# Fitting a nanobody to a proteic killer suppression protein

How does a binder grip a surface that offers few large hydrophobic side chains? This site on the target, a proteic killer suppression protein from Pseudomonadota, is built around an alanine-rich helix, with charged residues and the start of the chain nearby. A binder has to reconcile close packing with the needs of those polar groups.

Target sequence: MIQSTKGKLATDAANGHYGKGFPSDLVKRTRAMLSALHAASVLDDLRFPPGNNLEELKGDRAGQHSVRINKQWRICFVWTETGPADVEIVDYH

Starting nanobody: QLQLVESGGGLVQAGGSMRLSCAASRNFDIDLWGWHRQAPGKQRELVAKIADDFIKYADSVKGRFTISRDNTKNTVYLQMNSLKVEDTAVYYCAASLLLDSPGYWGQGTQVTVSS

Modelled complex:
């Protein structure tokens, strides 16, 4: 279960809202991936389907993981015992 | 005022098959469907979840049960094969809009597996 969101995009998306800075053609995929994050019981649940591209992040985001919306946009989060926290929608342009 | 209505339960012999259905009363964009069950004297437990392409099963039902949905009918299904006496329970449909948890529950349908 999603414990918290970080930033306006993720917070709005958790309430079903998307702003001008987010591609409208990615809304369905993003909603589906947020629902998968919310439904996951353990981190490894997110390895399937493989198109999620679950990845452990490094550098400035060490301790985080990401799943991919597309080649540019990701959802980043910290996996905790109770689920994903600080869920953030990030533009990796 | 979303209502969930389960159907398809009943009595079945061990080794048999049964399909449960759960229909939503209104055309909502349901993000997460679930099936849960509660055996006598036990806590309610997850059986399966589905959110778009994401599917999770309880270990006890993997390979025997299949969750699926038909968004055009606002309906989720649970196909139960190779049923065991241990699968005897009241089965509950659950649905969540967006990230609510858990949003809505059905009244439940009894599944009884006899040896």
């Amino acid at each position: 279960m999603i414990q918290s969101t970080k930033g306006k995009l993720a917070t709005d998306a958790a309430n079903g809202h998307y702003g001008k800075g987010f591609p409208s053609d990615l809304v369905k995929r993003t909603r589906a991936m947020l629902s998968a994050l919310h439904a996951a019981s353990v981190l490894d649940d997110l390895r399937f389907p493989p198109g999620n591209n679950l990845e452990e992040l490094k550098g400035d985001r060490a301790g985080q993981h990401s799943v991919r919306i597309n080649k540019q946009w990701r959802i980043c989060f910290v996996w905790t015992e109770t689920g994903p926290a600080d869920v953030e929608i990030v533009d990796y342009h | 005022q979303l209502q969930l209505v389960e159907s398809g339960g009943g009595l079945v012999q061990a080794g048999g098959s049964m399909r449960l259905s759960c229909a939503a009363s209104r055309n909502f964009d349901i993000d997460l469907w679930g099936w849960h069950r509660q055996a006598p004297g036990k806590q309610r437990e997850l059986v399966a979840k589905i959110a778009d392409d994401f599917i999770k099963y309880a270990d006890s039902v993997k390979g025997r049960f299949t969750i699926s949905r038909d968004n055009t009918k606002n309906t989720v299904y649970l196909q139960m094969n190779s049923l065991k006496v241990e699968d005897t329970a009241v089965y509950y449909c659950a649905a969540s809009l967006l990230l609510d948890s858990p949003g809505y529950w059905g009244q439940g349908t009894q599944v009884t597996v006899s040896s």

Every structure and binding outcome here is computed rather than measured. Numbering runs sequentially along each chain, without an antibody scheme, and residues belong to the binder unless assigned to the target.

All three binding loops, CDR1, CDR2 and CDR3, reach the target at the start. Each mutant is made from the best design so far and compared with it, and changes carry forward only where stated.

## CDR3 and the CDR2 contacts along the helix

Leu97 in CDR3 has no steady contact with the target. Can L97S be regarded as beneficial?

Prediction: No, it is inconsequential for modelled binding. The Ser97 backbone hydrogen-bonds to target His38, but Asp53, Phe54 and Leu99 lose their respective contacts with target Pro49, Ala40 and Ile2. Gain and losses may cancel.

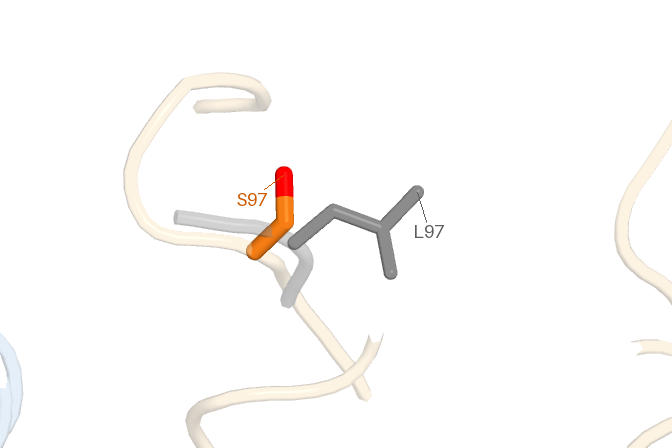
L97S is shown with the old side chain gray and the new one orange, while target residues, blue in other close-ups, are too distant to be drawn. These views use one predicted model apiece and draw its polar contacts as dashes; the text counts only contacts that most of the models share.

Lys56 in CDR2 rests against target Asp45 and forms a salt bridge with it. Does K56Y improve complementarity?

Prediction: No, computed binding worsens sharply, and the binder has no reliable placement. Neutral tyrosine cannot preserve the charge pair, which is a likely cause.

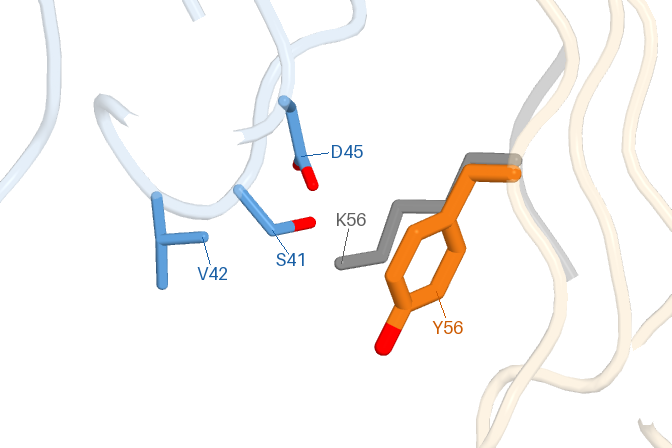
K56Y is shown with target Ser41, Val42 and Asp45.

Neither Leu97 nor Pro102 touches the target consistently. How does predicted affinity respond to L97S+P102S?

Prediction: It rises, and this becomes the best design so far. The backbone bond to target His38 and the losses seen with L97S recur, while Leu32 now reaches target Met1 and Leu99 reaches target Asn15. Since L97S alone is neutral, P102S appears to make the difference, at least alongside Ser97. Ser102 makes no steady contact, so removing the rigid proline may act through loop shape.

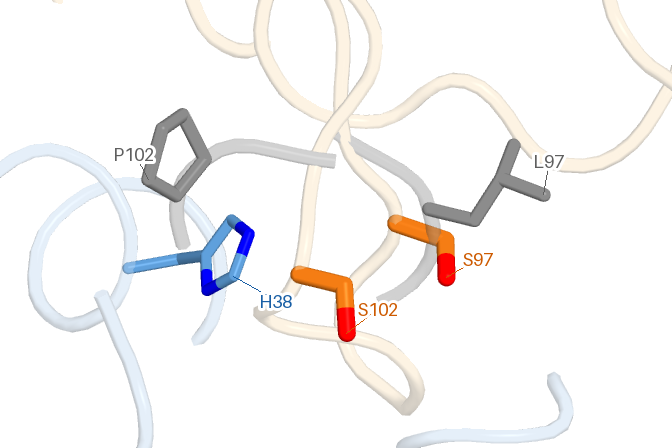
L97S+P102S is shown with target His38.

Ala51 in CDR2 sits against target Ser35. Is the nanobody a worse binder after A51S?

Prediction: Yes, it is expected to bind far worse, and no dependable complex emerges. Serine adds only a hydroxyl, so this spot may be too tight for it or unable to satisfy a buried polar group.

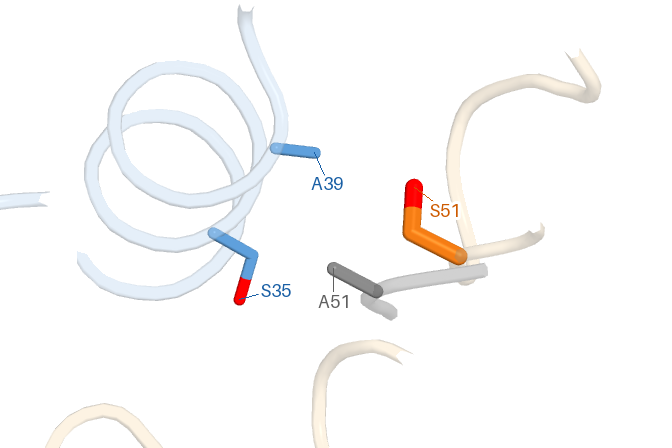
A51S is shown with target Ser35 and Ala39.

Assume K56Y is introduced again, now alongside Ser97 and Ser102, where Lys56 still pairs with target Asp45. Is binding predicted to drop?

Prediction: Yes, steeply, again without a credible bound arrangement. The altered CDR3 apparently cannot make up for losing the lysine.

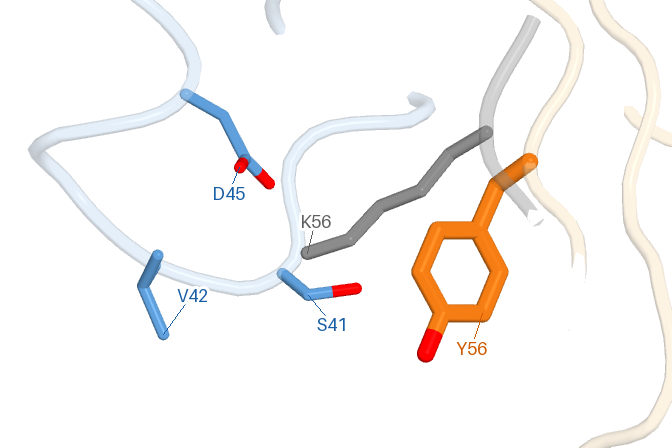
K56Y is shown in this background beside target Ser41, Val42 and Asp45.

Lys49 lies against target Ala39 and hydrogen-bonds to its backbone and to target Ser41, while Ser101 touches target Met1. Can K49Y+S101Y be considered helpful?

Prediction: No, it is highly detrimental to modelled binding, and the binder's position becomes uncertain. Lost lysine hydrogen bonds or crowding by either ring could be responsible, and the pair does not separate them.

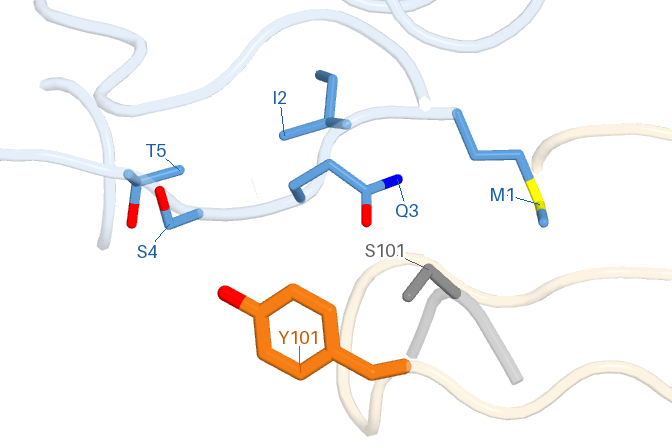
S101Y is shown with target Met1, Ile2, Gln3, Ser4 and Thr5.

Ala51 meets target Ser35 with just a methyl side chain. Does A51K improve the fit?

Prediction: No, predicted binding worsens greatly, with no trustworthy pose. Both serine and lysine are larger and more polar than alanine, suggesting that this close approach to the helix needs a small nonpolar group.

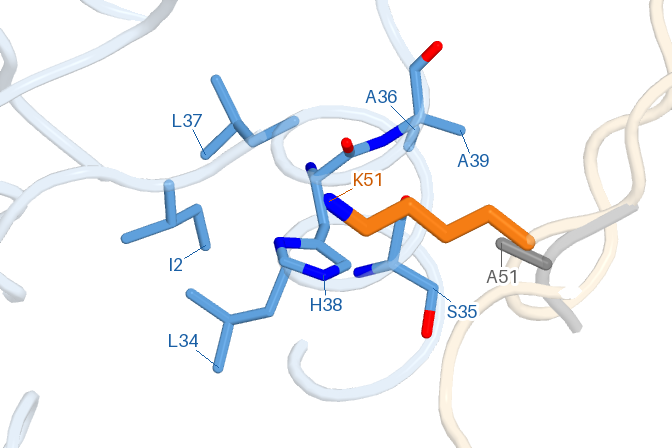
A51K is shown with target Ile2 and the helix from Leu34 to Ala39.

Phe54 in CDR2 covers target Ala36, Ala39 and Asp45. What happens to predicted affinity with F54M?

Prediction: It falls a long way, and the complex is no longer well defined. Methionine is hydrophobic, but its flexible chain probably cannot replace a broad ring lying over small alanines.

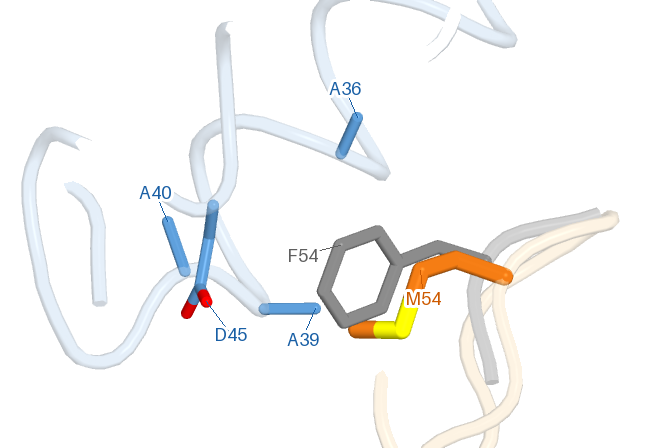
F54M is shown with target Ala36, Ala39, Ala40 and Asp45.

F54L puts a branched side chain in place of the ring on that same patch. Is this a worse binder than the best design so far?

Prediction: Yes, it is computed to bind much worse and finds no settled position. Together with F54M, this suggests that hydrophobicity is insufficient without the ring's size or flatness.

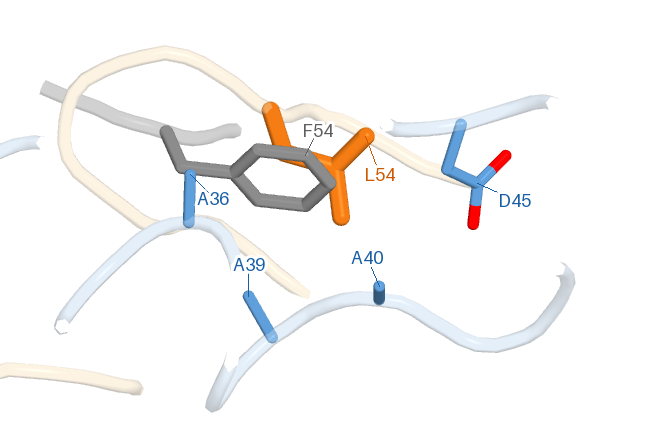
F54L is shown with target Ala36, Ala39, Ala40 and Asp45.

## CDR1 and CDR3 around the target's histidine and N-terminus

Ser96 hydrogen-bonds to target His38, and Ser101 touches target Met1. If S96K+S101P is introduced, is binding predicted to drop?

Prediction: Yes, severely, and the binder cannot be placed with confidence. Lysine may be too long for the serine's role, or proline may distort CDR3, but neither change is tested alone.

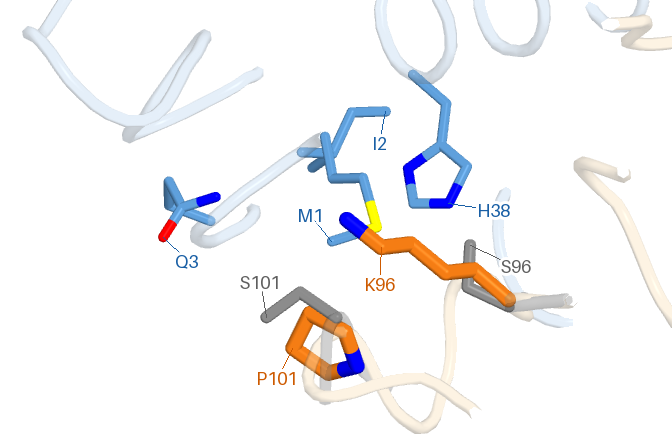
S96K+S101P is shown with target Met1, Ile2, Gln3 and His38.

Leu32 in CDR1 contacts target Met1, His38 and Ala39, while Lys49 hydrogen-bonds to target Ala39 and Ser41. Can L32V+K49E be regarded as beneficial?

Prediction: No, it is detrimental to computed binding. Val32 keeps only target Ala39, which Glu49 merely grazes. Ser96 and Ser97 lose their bonds to target His38, and Leu98 leaves target Ala14. New contacts from Asp53, Phe54 and Lys56 to target Pro49, Ala40 and Ser41, respectively, do not compensate. Valine's shorter reach and glutamate's inability to donate lysine's hydrogen bonds may both contribute.

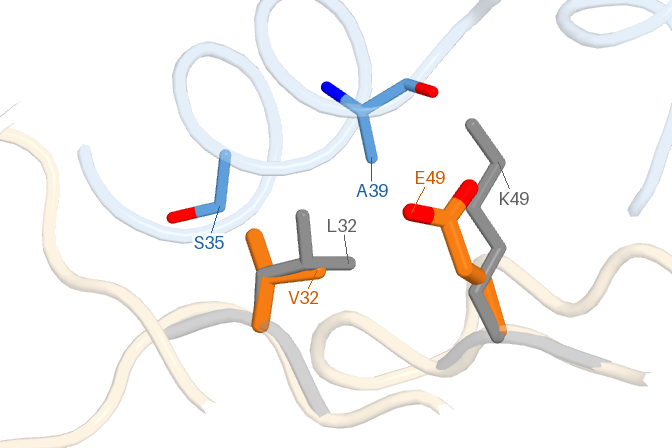
L32V+K49E is shown with target Ser35 and Ala39.

Asp29 in CDR1 makes no lasting target contact. Does D29G improve complementarity?

Prediction: No, modelled binding is essentially unchanged. Gly29 also lacks a steady partner, although Asp52 gains a hydrogen bond to the backbone of target Ala32. Position 29 probably lies outside the working interface.

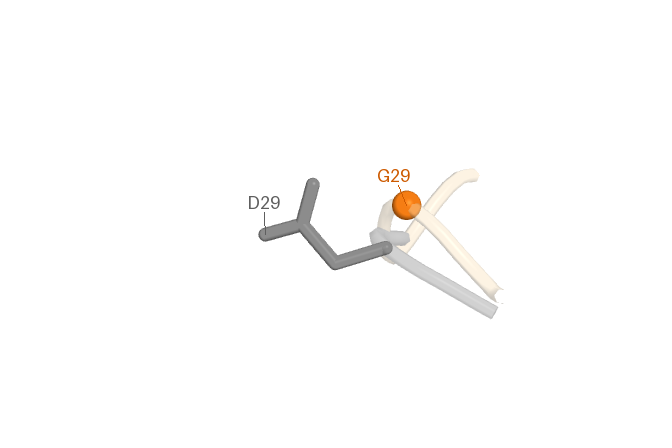
D29G is shown with no target residue near enough to be drawn.

Ser101 lies against target Met1. How does predicted affinity change with S101L alone?

Prediction: It falls sharply, leaving no convincing pose. Leucine may be too bulky or too nonpolar beside the start of the target chain. That would fit the paired mutant containing Tyr101, without establishing why that one fares badly.

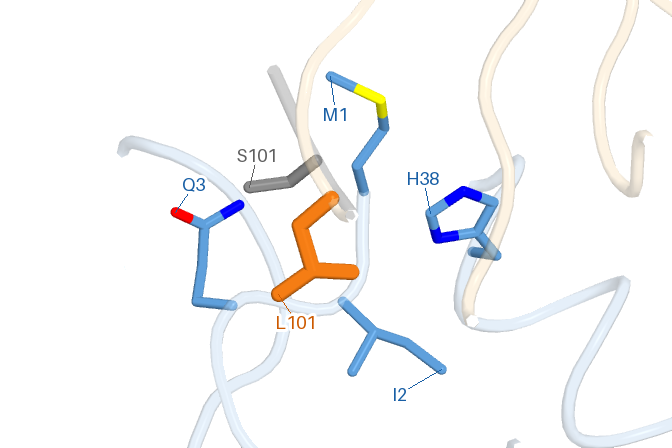
S101L is shown with target Met1, Ile2, Gln3 and His38.

Ser96 bonds to target His38, and Leu99 rests on target Ala14 and Asn15. Is the nanobody a worse binder after S96D+L99W?

Prediction: Yes, it is expected to bind worse. Asp96 retains the hydrogen bond, and Trp99 lies on target Asn15 and Gly16. Phe54 gains target Ala40, but Leu32 loses target Met1 and Leu98 loses target Ala14. The large ring may displace the loop, though the added charge could also be responsible.

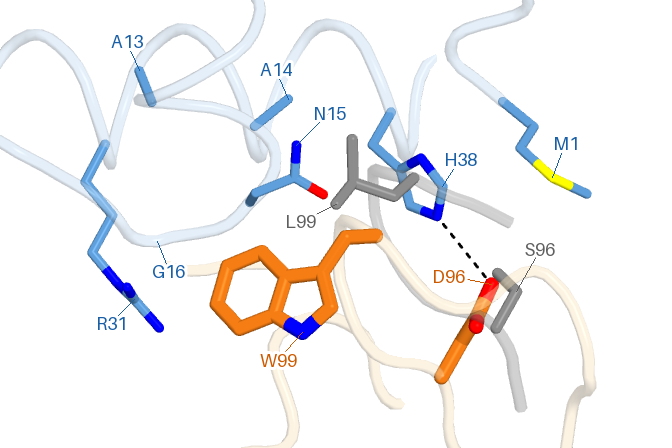
S96D+L99W is shown with target residues including Met1, Ala14, Asn15, Gly16 and His38.

## The target's hydrophobic patch and nearby arginine

Leu98 nestles against target Ala14, Leu34 and His38. Assume L98M is introduced: is binding predicted to drop?

Prediction: No, it is predicted to rise, and the change carries forward. Met98 keeps those partners and adds target Ile2 and Ser35, plausibly because its unbranched chain reaches farther. The salt bridge to target Arg31 also passes from binder Asp31 to Asp52.

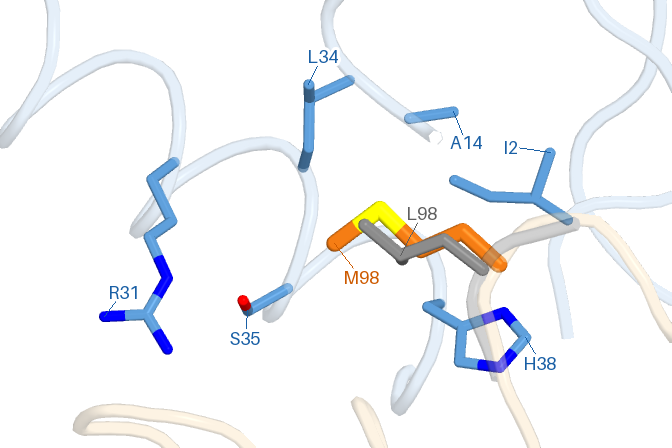
L98M is shown with target Ile2, Ala14, Arg31, Leu34, Ser35 and His38.

Asp52 now pairs with target Arg31 and touches target Ala32. Can D52G be considered beneficial?

Prediction: No, it is strongly detrimental to modelled binding. Gly52 only brushes target Ser35, and Leu32 loses target Met1. Removing the side chain probably costs both charge pairing and packing, and glycine may also loosen CDR2.

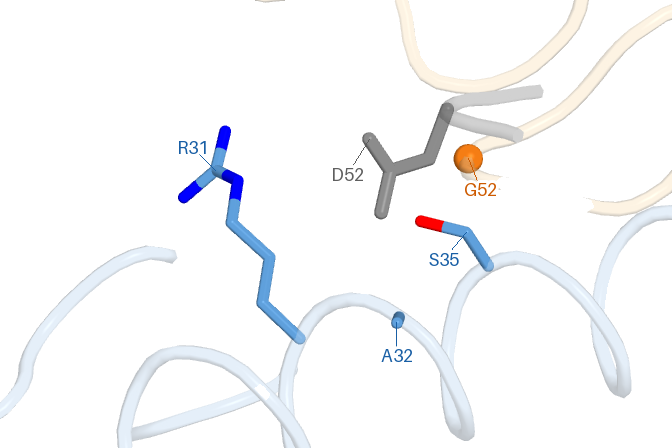
D52G is shown with target Arg31, Ala32 and Ser35.

## CDR3 along the target's N-terminal region

Leu99 contacts target Ala14 and Asn15, whereas Gly103 has no steady partner. Does L99G+G103Y improve complementarity?

Prediction: Yes, computed binding improves, and both changes are kept. Gly99 forms a backbone-to-backbone hydrogen bond with target Ala14, and Tyr103 settles against target Met1. Meanwhile Leu32 loses target Met1 and Met98 loses target Ser35. Glycine may allow a closer approach while tyrosine supplies packing surface, but their contributions cannot be separated.

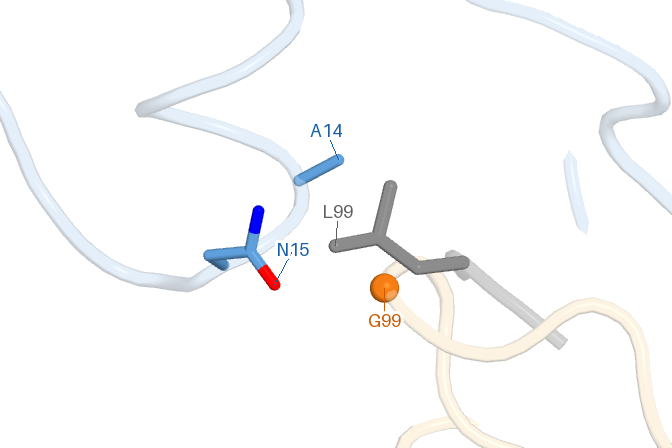
L99G is shown with target Ala14 and Asn15.

Met98 now touches target Ile2, Ala14, Leu34 and His38. What does the reversion M98L do to predicted affinity?

Prediction: It holds about steady, so Met98 stays. Leu98 keeps all those partners except target Ile2. Lys49 gains packing against target Ala39, and Asp52 loses a hydrogen bond to the backbone of target Ala32. Methionine's earlier advantage seems to depend on the surrounding loop.

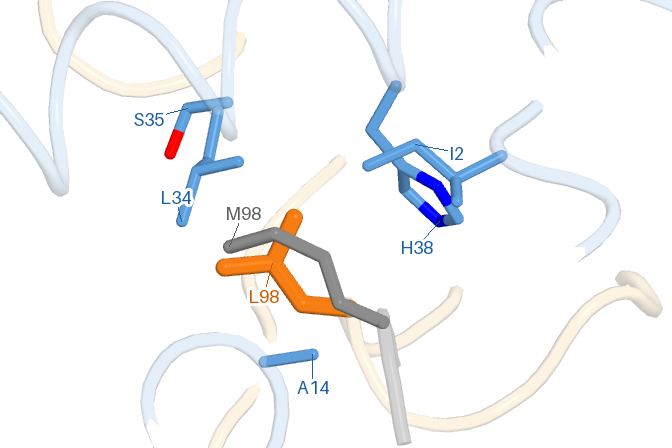
M98L is shown with target Ile2, Ala14, Leu34, Ser35 and His38.

Ser101 now only skims target Met1. Does S101T make a worse binder than the best design so far?

Prediction: No, it is expected to bind better, and the change is kept. Thr101 packs against target Gln3, Met98 trades target Ile2 for Ser35, and Gly99 loses its backbone bond to target Ala14. Threonine adds a methyl while keeping a hydroxyl, which may suit a space where leucine does not, although leucine is tested in an earlier version of the loop.

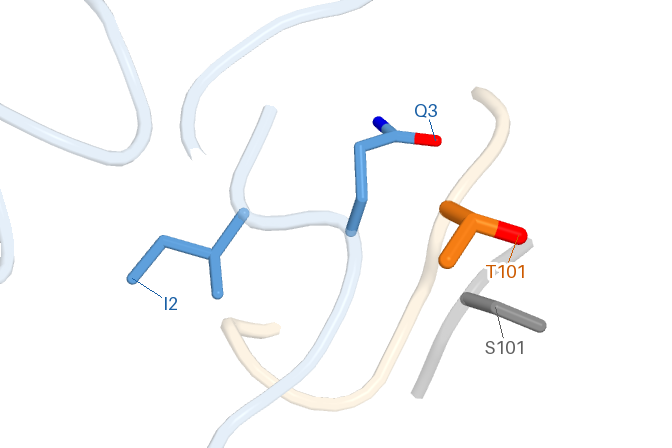
S101T is shown with target Ile2 and Gln3.

## The whole interface

The best design overall carries L97S+L98M+L99G+S101T+P102S+G103Y, all in CDR3. It is predicted to bind far better than the starting nanobody, and its interface is modelled with confidence.

Final sequence: QLQLVESGGGLVQAGGSMRLSCAASRNFDIDLWGWHRQAPGKQRELVAKIADDFIKYADSVKGRFTISRDNTKNTVYLQMNSLKVEDTAVYYCAASSMGDTSYYWGQGTQVTVSS

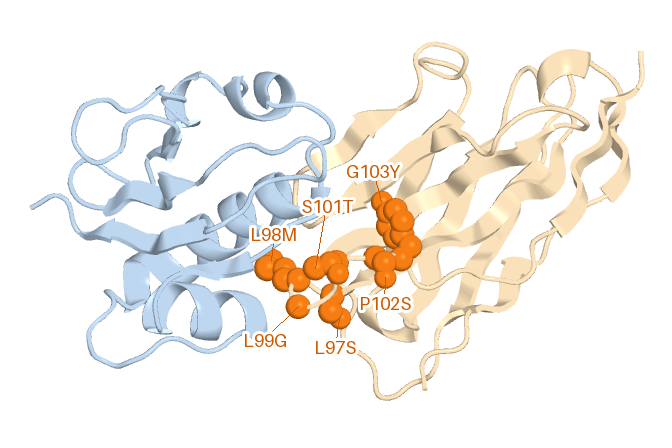
The final complex is shown with the target pale blue, the binder pale orange and the side chains that differ from the start as orange spheres.

The predictions favor preserving CDR2. That means small Ala51 against target Ser35, aromatic Phe54 over target Ala36, Ala39 and Asp45, and positive Lys56 paired with target Asp45. They also favor Asp52 beside target Ala32, although its salt bridge to target Arg31 appears in only some models. Lys49, bonding to target Ala39 and Ser41, and CDR1's Leu32, against target His38 and Ala39, look worth keeping, on evidence from paired changes only.

In CDR3, the predictions favor Ser96 and the Ser97 backbone bonding to target His38, with methionine or leucine at 98 against target Ala14 and Leu34. They prefer compact Thr101 beside target Gln3, serine over proline at 102, and Gly99 together with Tyr103, which covers target Met1.

They argue against enlarging Ala51, replacing the Phe54 ring with an aliphatic chain, removing the charged side chains at 52 and 56, or placing a bulky residue at 101.